Substitutions in a nanobody designed against a DUF2795 protein

The target was a DUF2795 domain-containing protein from Nocardioidaceae.

Target sequence: MPNDTSYDVRTEMLEALISKVGTERFPSSTTLDIIESLLAPEDVPVYAEVLLEHVRTENFPSVSMMRRIQRLA

Starting nanobody, numbered sequentially along the chain: EVQLAESGGGLVEPGGSLRLSCAASGRFAFILGFGWGRQAPGKQRELVATITQYGATNYVDSVKGRFTISRDNAKNTVYLQMNSLKPEDTAVYYCNAGYYRLGSGRHESWGQGTQVTVSS

The predicted pose of the binder on its target:
Amino acid sequence: MPNDTSYDVRTEMLEALISKVGTERFPSSTTLDIIESLLAPEDVPVYAEVLLEHVRTENFPSVSMMRRIQRLA
Amino acid sequence: EVQLAESGGGLVEPGGSLRLSCAASGRFAFILGFGWGRQAPGKQRELVATITQYGATNYVDSVKGRFTISRDNAKNTVYLQMNSLKPEDTAVYYCNAGYYRLGSGRHESWGQGTQVTVSS
Repeated sequence: MPNDTSYDVRTEMLEALISKVGTERFPSSTTLDIIESLLAPEDVPVYAEVLLEHVRTENFPSVSMMRRIQRLA
Repeated sequence: EVQLAESGGGLVEPGGSLRLSCAASGRFAFILGFGWGRQAPGKQRELVATITQYGATNYVDSVKGRFTISRDNAKNTVYLQMNSLKPEDTAVYYCNAGYYRLGSGRHESWGQGTQVTVSS
């Protein structure tokens, strides 16, 4: 791992998708499903934090988003 | 790594206002928070305002009530509205961001700075 200088395509793609979700007010459920299919256990807290940001900044609670966060726990 | 690009500096009279902007670009999972630091000639850089990912703000006493930090998450951009400017606010203002990368954790980046000069 430390001496592998090539990038990890899965991790870079996952990072790009998580970053995209962070900029979108209404991320698509398809995008979120793809992210969740790629998550490793160590990435779960980071992704959960991104989803929590959406919940805290919305005037209308999303039950669907809350269920996603609960499933990650 | 994240690159930070500041803009909005300039020359302004005492009592005047300026708005600084800073856009973050590059590779990151998310921005943990932004801040603004400043460095006057011959002095150490001081962090004057911060904003968290949830919008909680903090200011040093010398700017409280005069400066307002805000962010636009859709644009990964932070702003500093500076009102009632004084000659002692003269400094190079630097954008700061804390961010997270998958696989390597938490990181910090500083911008190149924008000059603010308050002079009669």

All structures and binding changes described here were computed, not measured in the lab.

The first variant, R101E/L102K, changed the binder's CDR3 loop. R101 had formed a salt bridge with target E15, while L102 lay against target T11, L14, E15, I18, D43 and V46. This binder was predicted to engage the target far less tightly than the starting sequence, and could not be placed reliably. Charge reversal beside E15 and a new charge in a partly hydrophobic patch were both plausible causes.

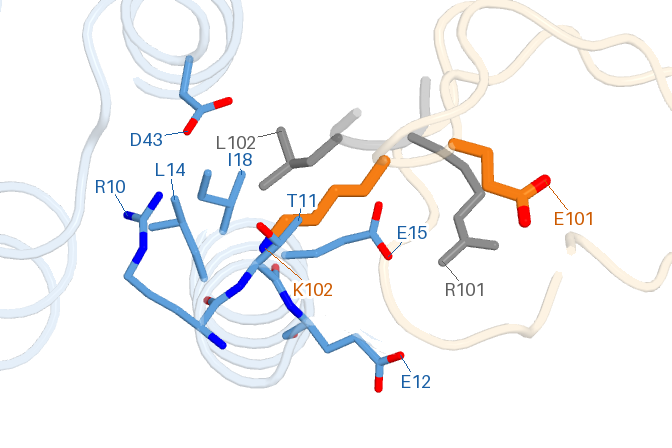
R101E/L102K laid onto the earlier pose near target L14, E15 and I18, with old side chains gray, new ones orange and target residues blue. Here and below, any dashes link polar atoms that lie close in one sampled model; the description keeps to bonds found in a majority of the models.

F30H replaced a CDR1 phenylalanine that rested on target V46, E49 and V50. When it was introduced, predicted binding improved. The histidine kept the V50 contact and hydrogen-bonded to target E53, which binder Y54 now also touched. A polar ring probably suited this acidic surface better. This variant became the parent sequence.

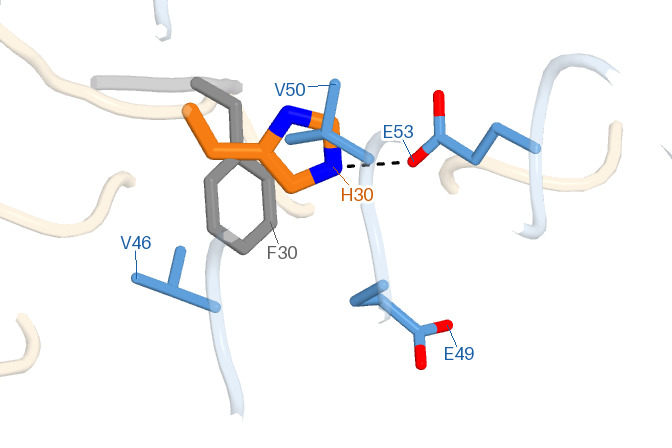
F30H beside target V46, E49, V50 and E53.

G33T/Q53S changed a CDR1 glycine with no stable target contact and a CDR2 glutamine that hydrogen-bonded to target E49. The mutant was expected to bind more avidly than the parent sequence. S53 kept that bond and T33 made no lasting contact. Elsewhere, binder Y100 gained hydrogen bonds to target D43 and the E42 backbone, and binder H30 reached target V46, although binder Y54 lost its E53 contact and its hydrogen bond to target R56. The benefit may have been indirect, and both substitutions were carried forward.

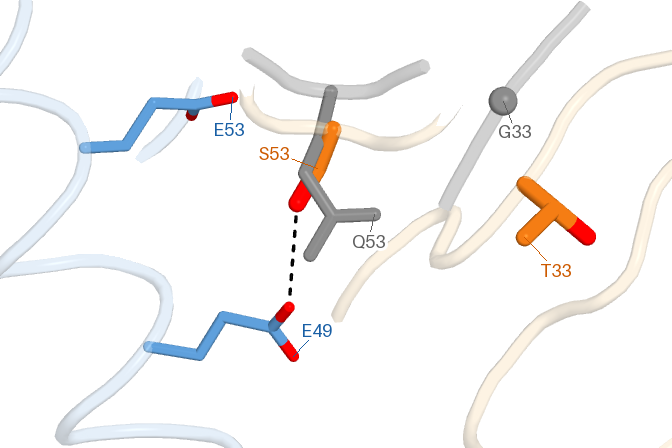
G33T/Q53S with target E49 and E53.

R101I removed the arginine that lay against target E15 and paired with its charge. The resulting binder was predicted to engage the target much less tightly. Isoleucine only grazed E15, and a new salt bridge from binder R27 to that glutamate apparently could not compensate.

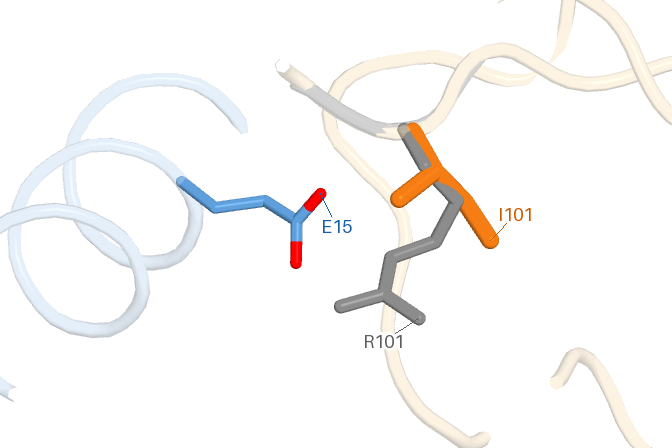
R101I next to target E15.

Y54L/H107Q altered a CDR2 tyrosine that leaned on target R56 and a CDR3 histidine with no persistent contact. With this pair introduced, modelled binding weakened greatly. The nanobody shifted, placing L54 against target T23, E53, H54 and T57, and breaking the links from binder R27 to target E12 and binder N73 to target E53. Position 54 was the likelier cause, though this variant did not isolate it.

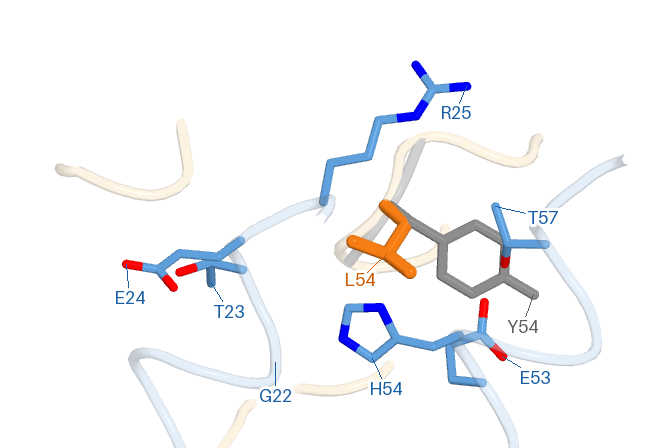
Y54L near target T23, E53, H54 and T57, with the old binder laid onto the new pose.

Y54L/Y100L replaced both the tyrosine on target R56 and the one that bonded to target E42 and D43 and covered V46. The mutant was expected to bind less avidly than the parent sequence. The pose moved again, with L54 in the same new location, while L100 touched target V46 and E49 without the tyrosine's hydrogen bonds. Either change could have contributed.

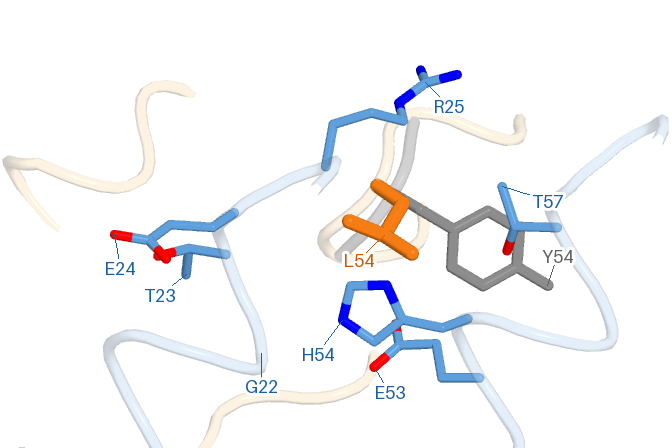
Y54L among target G22, T23, E53 and T57, with the old binder superimposed on the new pose.

Y100L was next made alone, at the tyrosine contacting target E42, D43 and V46. The binder bearing it was predicted to hold the target less tightly. Leucine retained only the V46 contact, and binder H30 slipped off that valine. Hydrophobic bulk seemed insufficient without a hydroxyl to reach D43 and the E42 backbone.

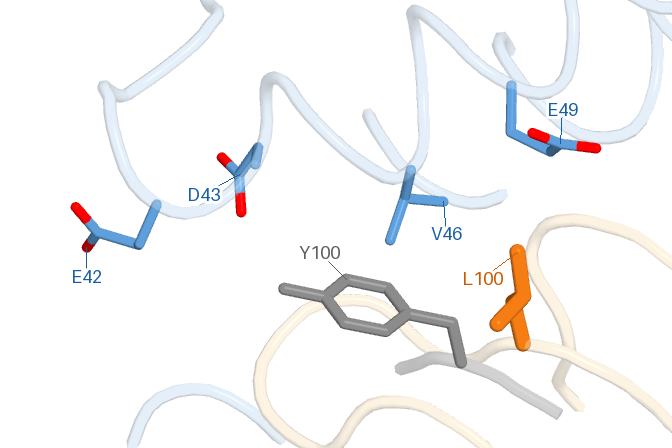
Y100L with target E42, D43, V46 and E49.

S53N/Y100L combined the same tyrosine replacement with a change to the serine that bonded to target E49. When both were introduced, computed binding was weakened. N53 merely brushed target E49 and E53, and L100 sat against V46 and E49. The decline resembled that of Y100L alone, so asparagine offered no evident rescue.

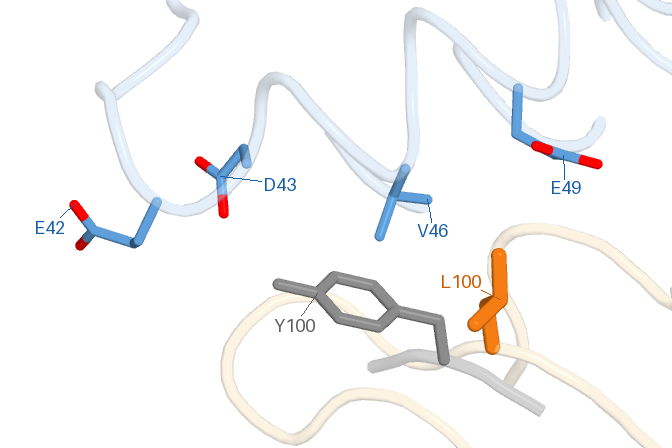
The Y100L part of S53N/Y100L, beside target E42, D43, V46 and E49.

Y100N/R101K changed the neighbors that held target E42, D43 and V46 on one side and E15 on the other. This mutant was expected to bind far less avidly. Lysine preserved the E15 salt bridge, but asparagine touched only V46, probably being too short for the tyrosine's hydrogen bonds. Keeping a positive charge at 101 was not enough in this combination.

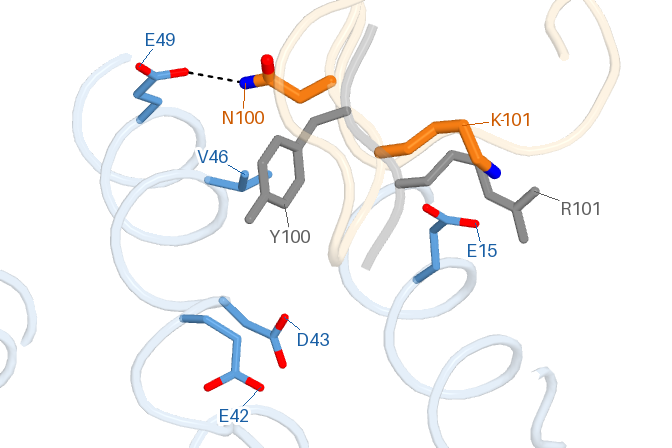
Y100N/R101K with target E15, E42, D43 and V46.

F28R/R101Y replaced a CDR1 phenylalanine that skimmed target E15 and S19, along with the arginine paired with E15. The binder was predicted to engage the target much less tightly, and no dependable pose emerged. Losing the charge at 101 fitted the R101I result, although F28R may have added to the cost.

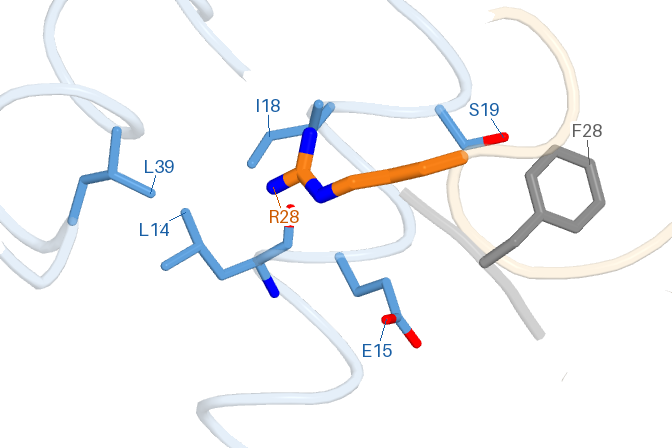
F28R laid onto the earlier pose, near target E15, I18 and S19.

Y100F/L102F altered the tyrosine bonded to target E42 and D43 and the leucine nestled among target T11, L14, E15, I18 and D43. With these substitutions, predicted binding fell sharply, and the nanobody's placement became uncertain. Phenylalanine lacks the hydroxyl used at 100 and may have been too bulky at 102.

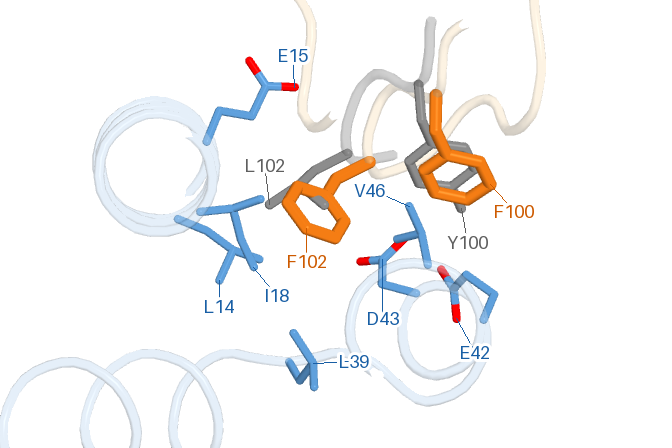
Y100F/L102F near target L14, I18, E42 and D43.

R27Y/H30K changed two CDR1 residues, the arginine that bridged to target E12 and the histidine lying on target V46, E49 and V50. The mutant was expected to bind far less avidly than the parent sequence. It had no trustworthy pose, so contacts could not show whether the lost charge or the lost ring mattered more.

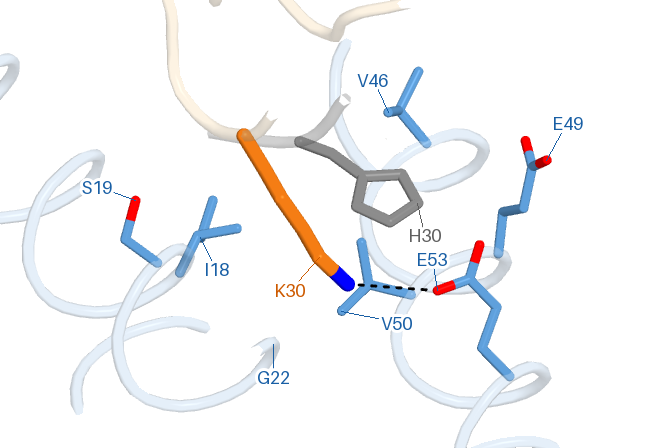
H30K with target V46, E49, V50 and E53.

Y54L was then made by itself, removing the ring that rested on target R56. This binder was predicted to engage the target far less tightly. Leucine moved to target E53, H54 and T57 as the pose shifted, and binder R27, H30 and N73 lost their respective contacts with target E12, V46 and E53. The tyrosine probably helped set the nanobody's orientation. The contacts did not explain why Y54L/Y100L had suffered less.

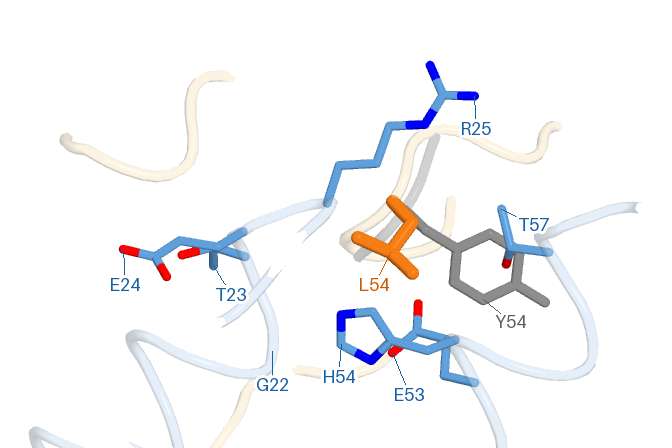
Y54L beside target E53, H54 and T57, with the old binder laid onto the new pose.

S53G/L102I changed the serine bonded to target E49 and the leucine in the patch around target L14 and I18. When the pair was introduced, predicted binding improved. G53 gave up the hydrogen bond and only grazed target E53, while neighboring Y54 gained packing against E53. I102 lost I18 but kept target T11, L14, E15 and D43, including its backbone hydrogen bond to E15. Glycine may have let CDR2 settle, or the beta-branched isoleucine may have steadied CDR3. Both entered the parent sequence.

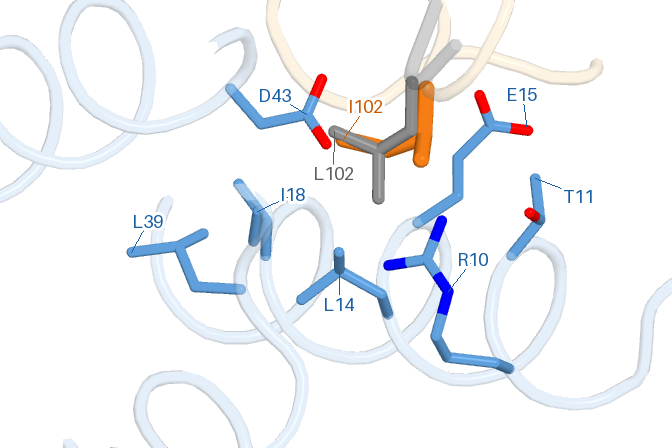
L102I among target T11, L14, E15, I18 and D43.

I102L reverted the isoleucine touching target T11, L14, E15 and D43, leaving G53 in place. The mutant was expected to bind much less avidly than the new parent sequence. Leucine regained target I18, but binder Y54 lost its packing on target E49, and binder Y100 its packing on D43. Isoleucine therefore mattered in this background, perhaps because its shape let the rest of the interface seat better.

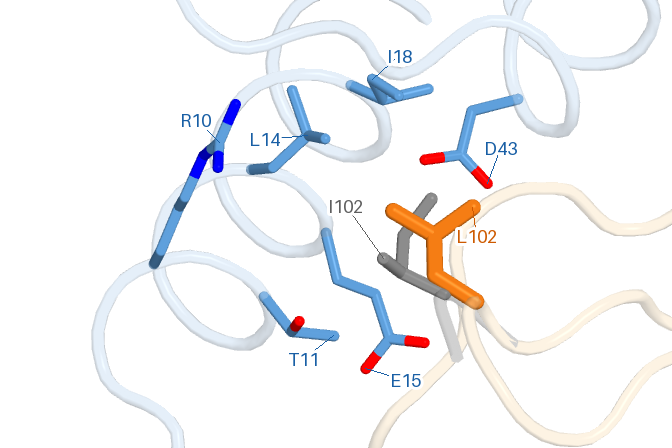
I102L with target T11, L14, E15, I18 and D43.

Y54L/I102L paired that reversion with replacement of the tyrosine, which now lay across target E49, L52, E53 and R56. The binder bearing both was predicted to engage the target far less tightly. L54 moved toward target T23, H54 and T57 in a shifted pose, and L102 again reached I18. Despite new hydrogen bonds elsewhere, binder R101 lost its E15 salt bridge and Y100 its bond to target E42. Each substitution had already been costly alone.

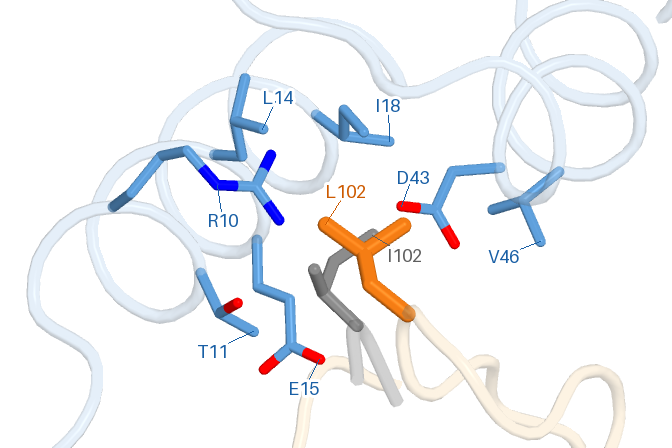
The I102L part of Y54L/I102L, near target L14, E15, I18 and D43.

Y100L/I102L changed the CDR3 residues that both touched target D43, with the tyrosine also reaching E42 and V46 and the isoleucine T11, L14 and E15. With both introduced, modelled binding was greatly weakened. The two leucines contacted V46, but the tyrosine's hydrogen bonds disappeared and binder A29 came away from target I18. Extra hydrophobic contact at V46 apparently did not cover those losses.

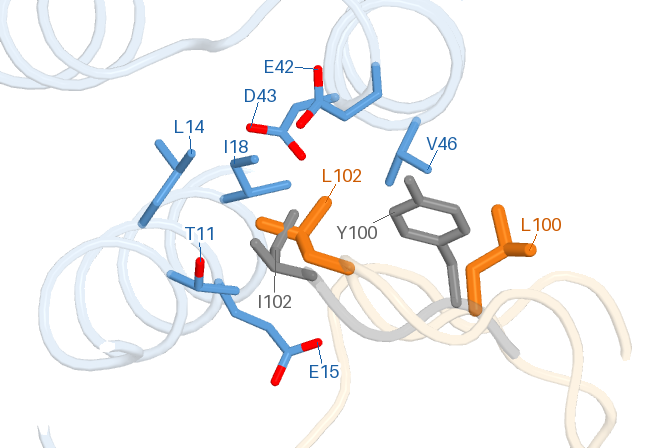
Y100L/I102L with target L14, I18, E42, D43 and V46.

R27Q/F28N replaced CDR1 residues that made only glancing contact in this parent sequence, R27 with target E15 and F28 with E15 and S19. The mutant was expected to bind far less avidly, and it could not be positioned with confidence. Such light contacts did not explain the loss. These residues may have supported the loop's shape or its attraction to an acidic target.

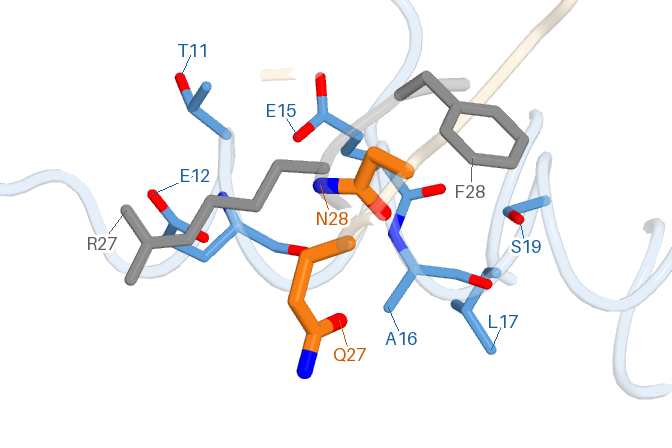
R27Q/F28N laid onto the earlier pose, near target E12, E15 and S19.

F28K/A29L changed the same phenylalanine and the adjacent alanine, which sat against target I18 and shared a backbone hydrogen bond with target S19. This binder was predicted to engage the target much less tightly, again without a reliable pose. Leucine may have crowded the close backbone approach, or the loop may have needed its phenylalanine.

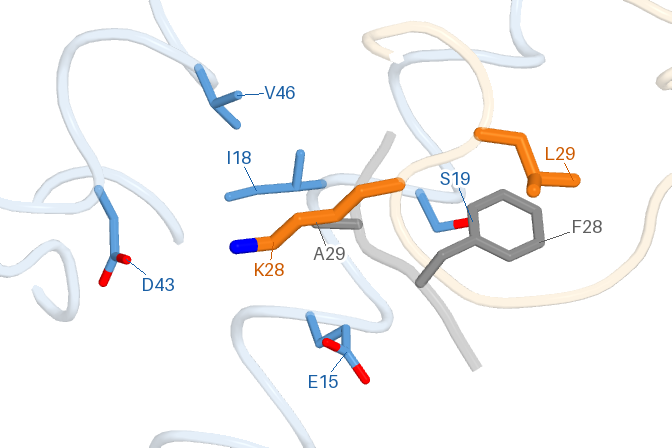
F28K/A29L laid onto the earlier pose, beside target E15, I18 and S19.

The best design overall carried F30H/G33T/S53G/L102I. It was predicted to bind far better than the starting nanobody, with moderate confidence in the modelled interface.

Final sequence: EVQLAESGGGLVEPGGSLRLSCAASGRFAHILTFGWGRQAPGKQRELVATITGYGATNYVDSVKGRFTISRDNAKNTVYLQMNSLKPEDTAVYYCNAGYYRIGSGRHESWGQGTQVTVSS

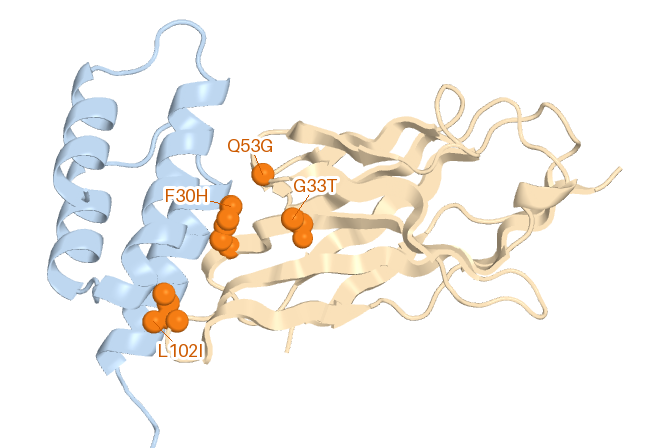
The final complex, with the target pale blue, the binder pale orange and side chains that differ from the start as orange spheres.

The predictions favored a binder that met this acidic, helical surface with all three loops. In CDR3, that meant tyrosine at 100 to hydrogen-bond with target E42 and D43, arginine at 101 to pair with E15, and isoleucine at 102 against T11 and L14, at least alongside glycine at 53. In CDR2, tyrosine at 54 covered target E49, L52, E53 and R56. In CDR1, a small alanine at 29 fitted against target I18 and S19, histidine at 30 combined packing on V50 with a bond to E53, and the unvaried leucine at 32 covered V46.

The predictions disfavored leucine at 54 or 100, a return to leucine at 102, and loss of the positive charge at 101. Every variant that replaced R27 or F28 also fared much worse, although neither was changed alone, so light contact was no assurance that a position was free to vary.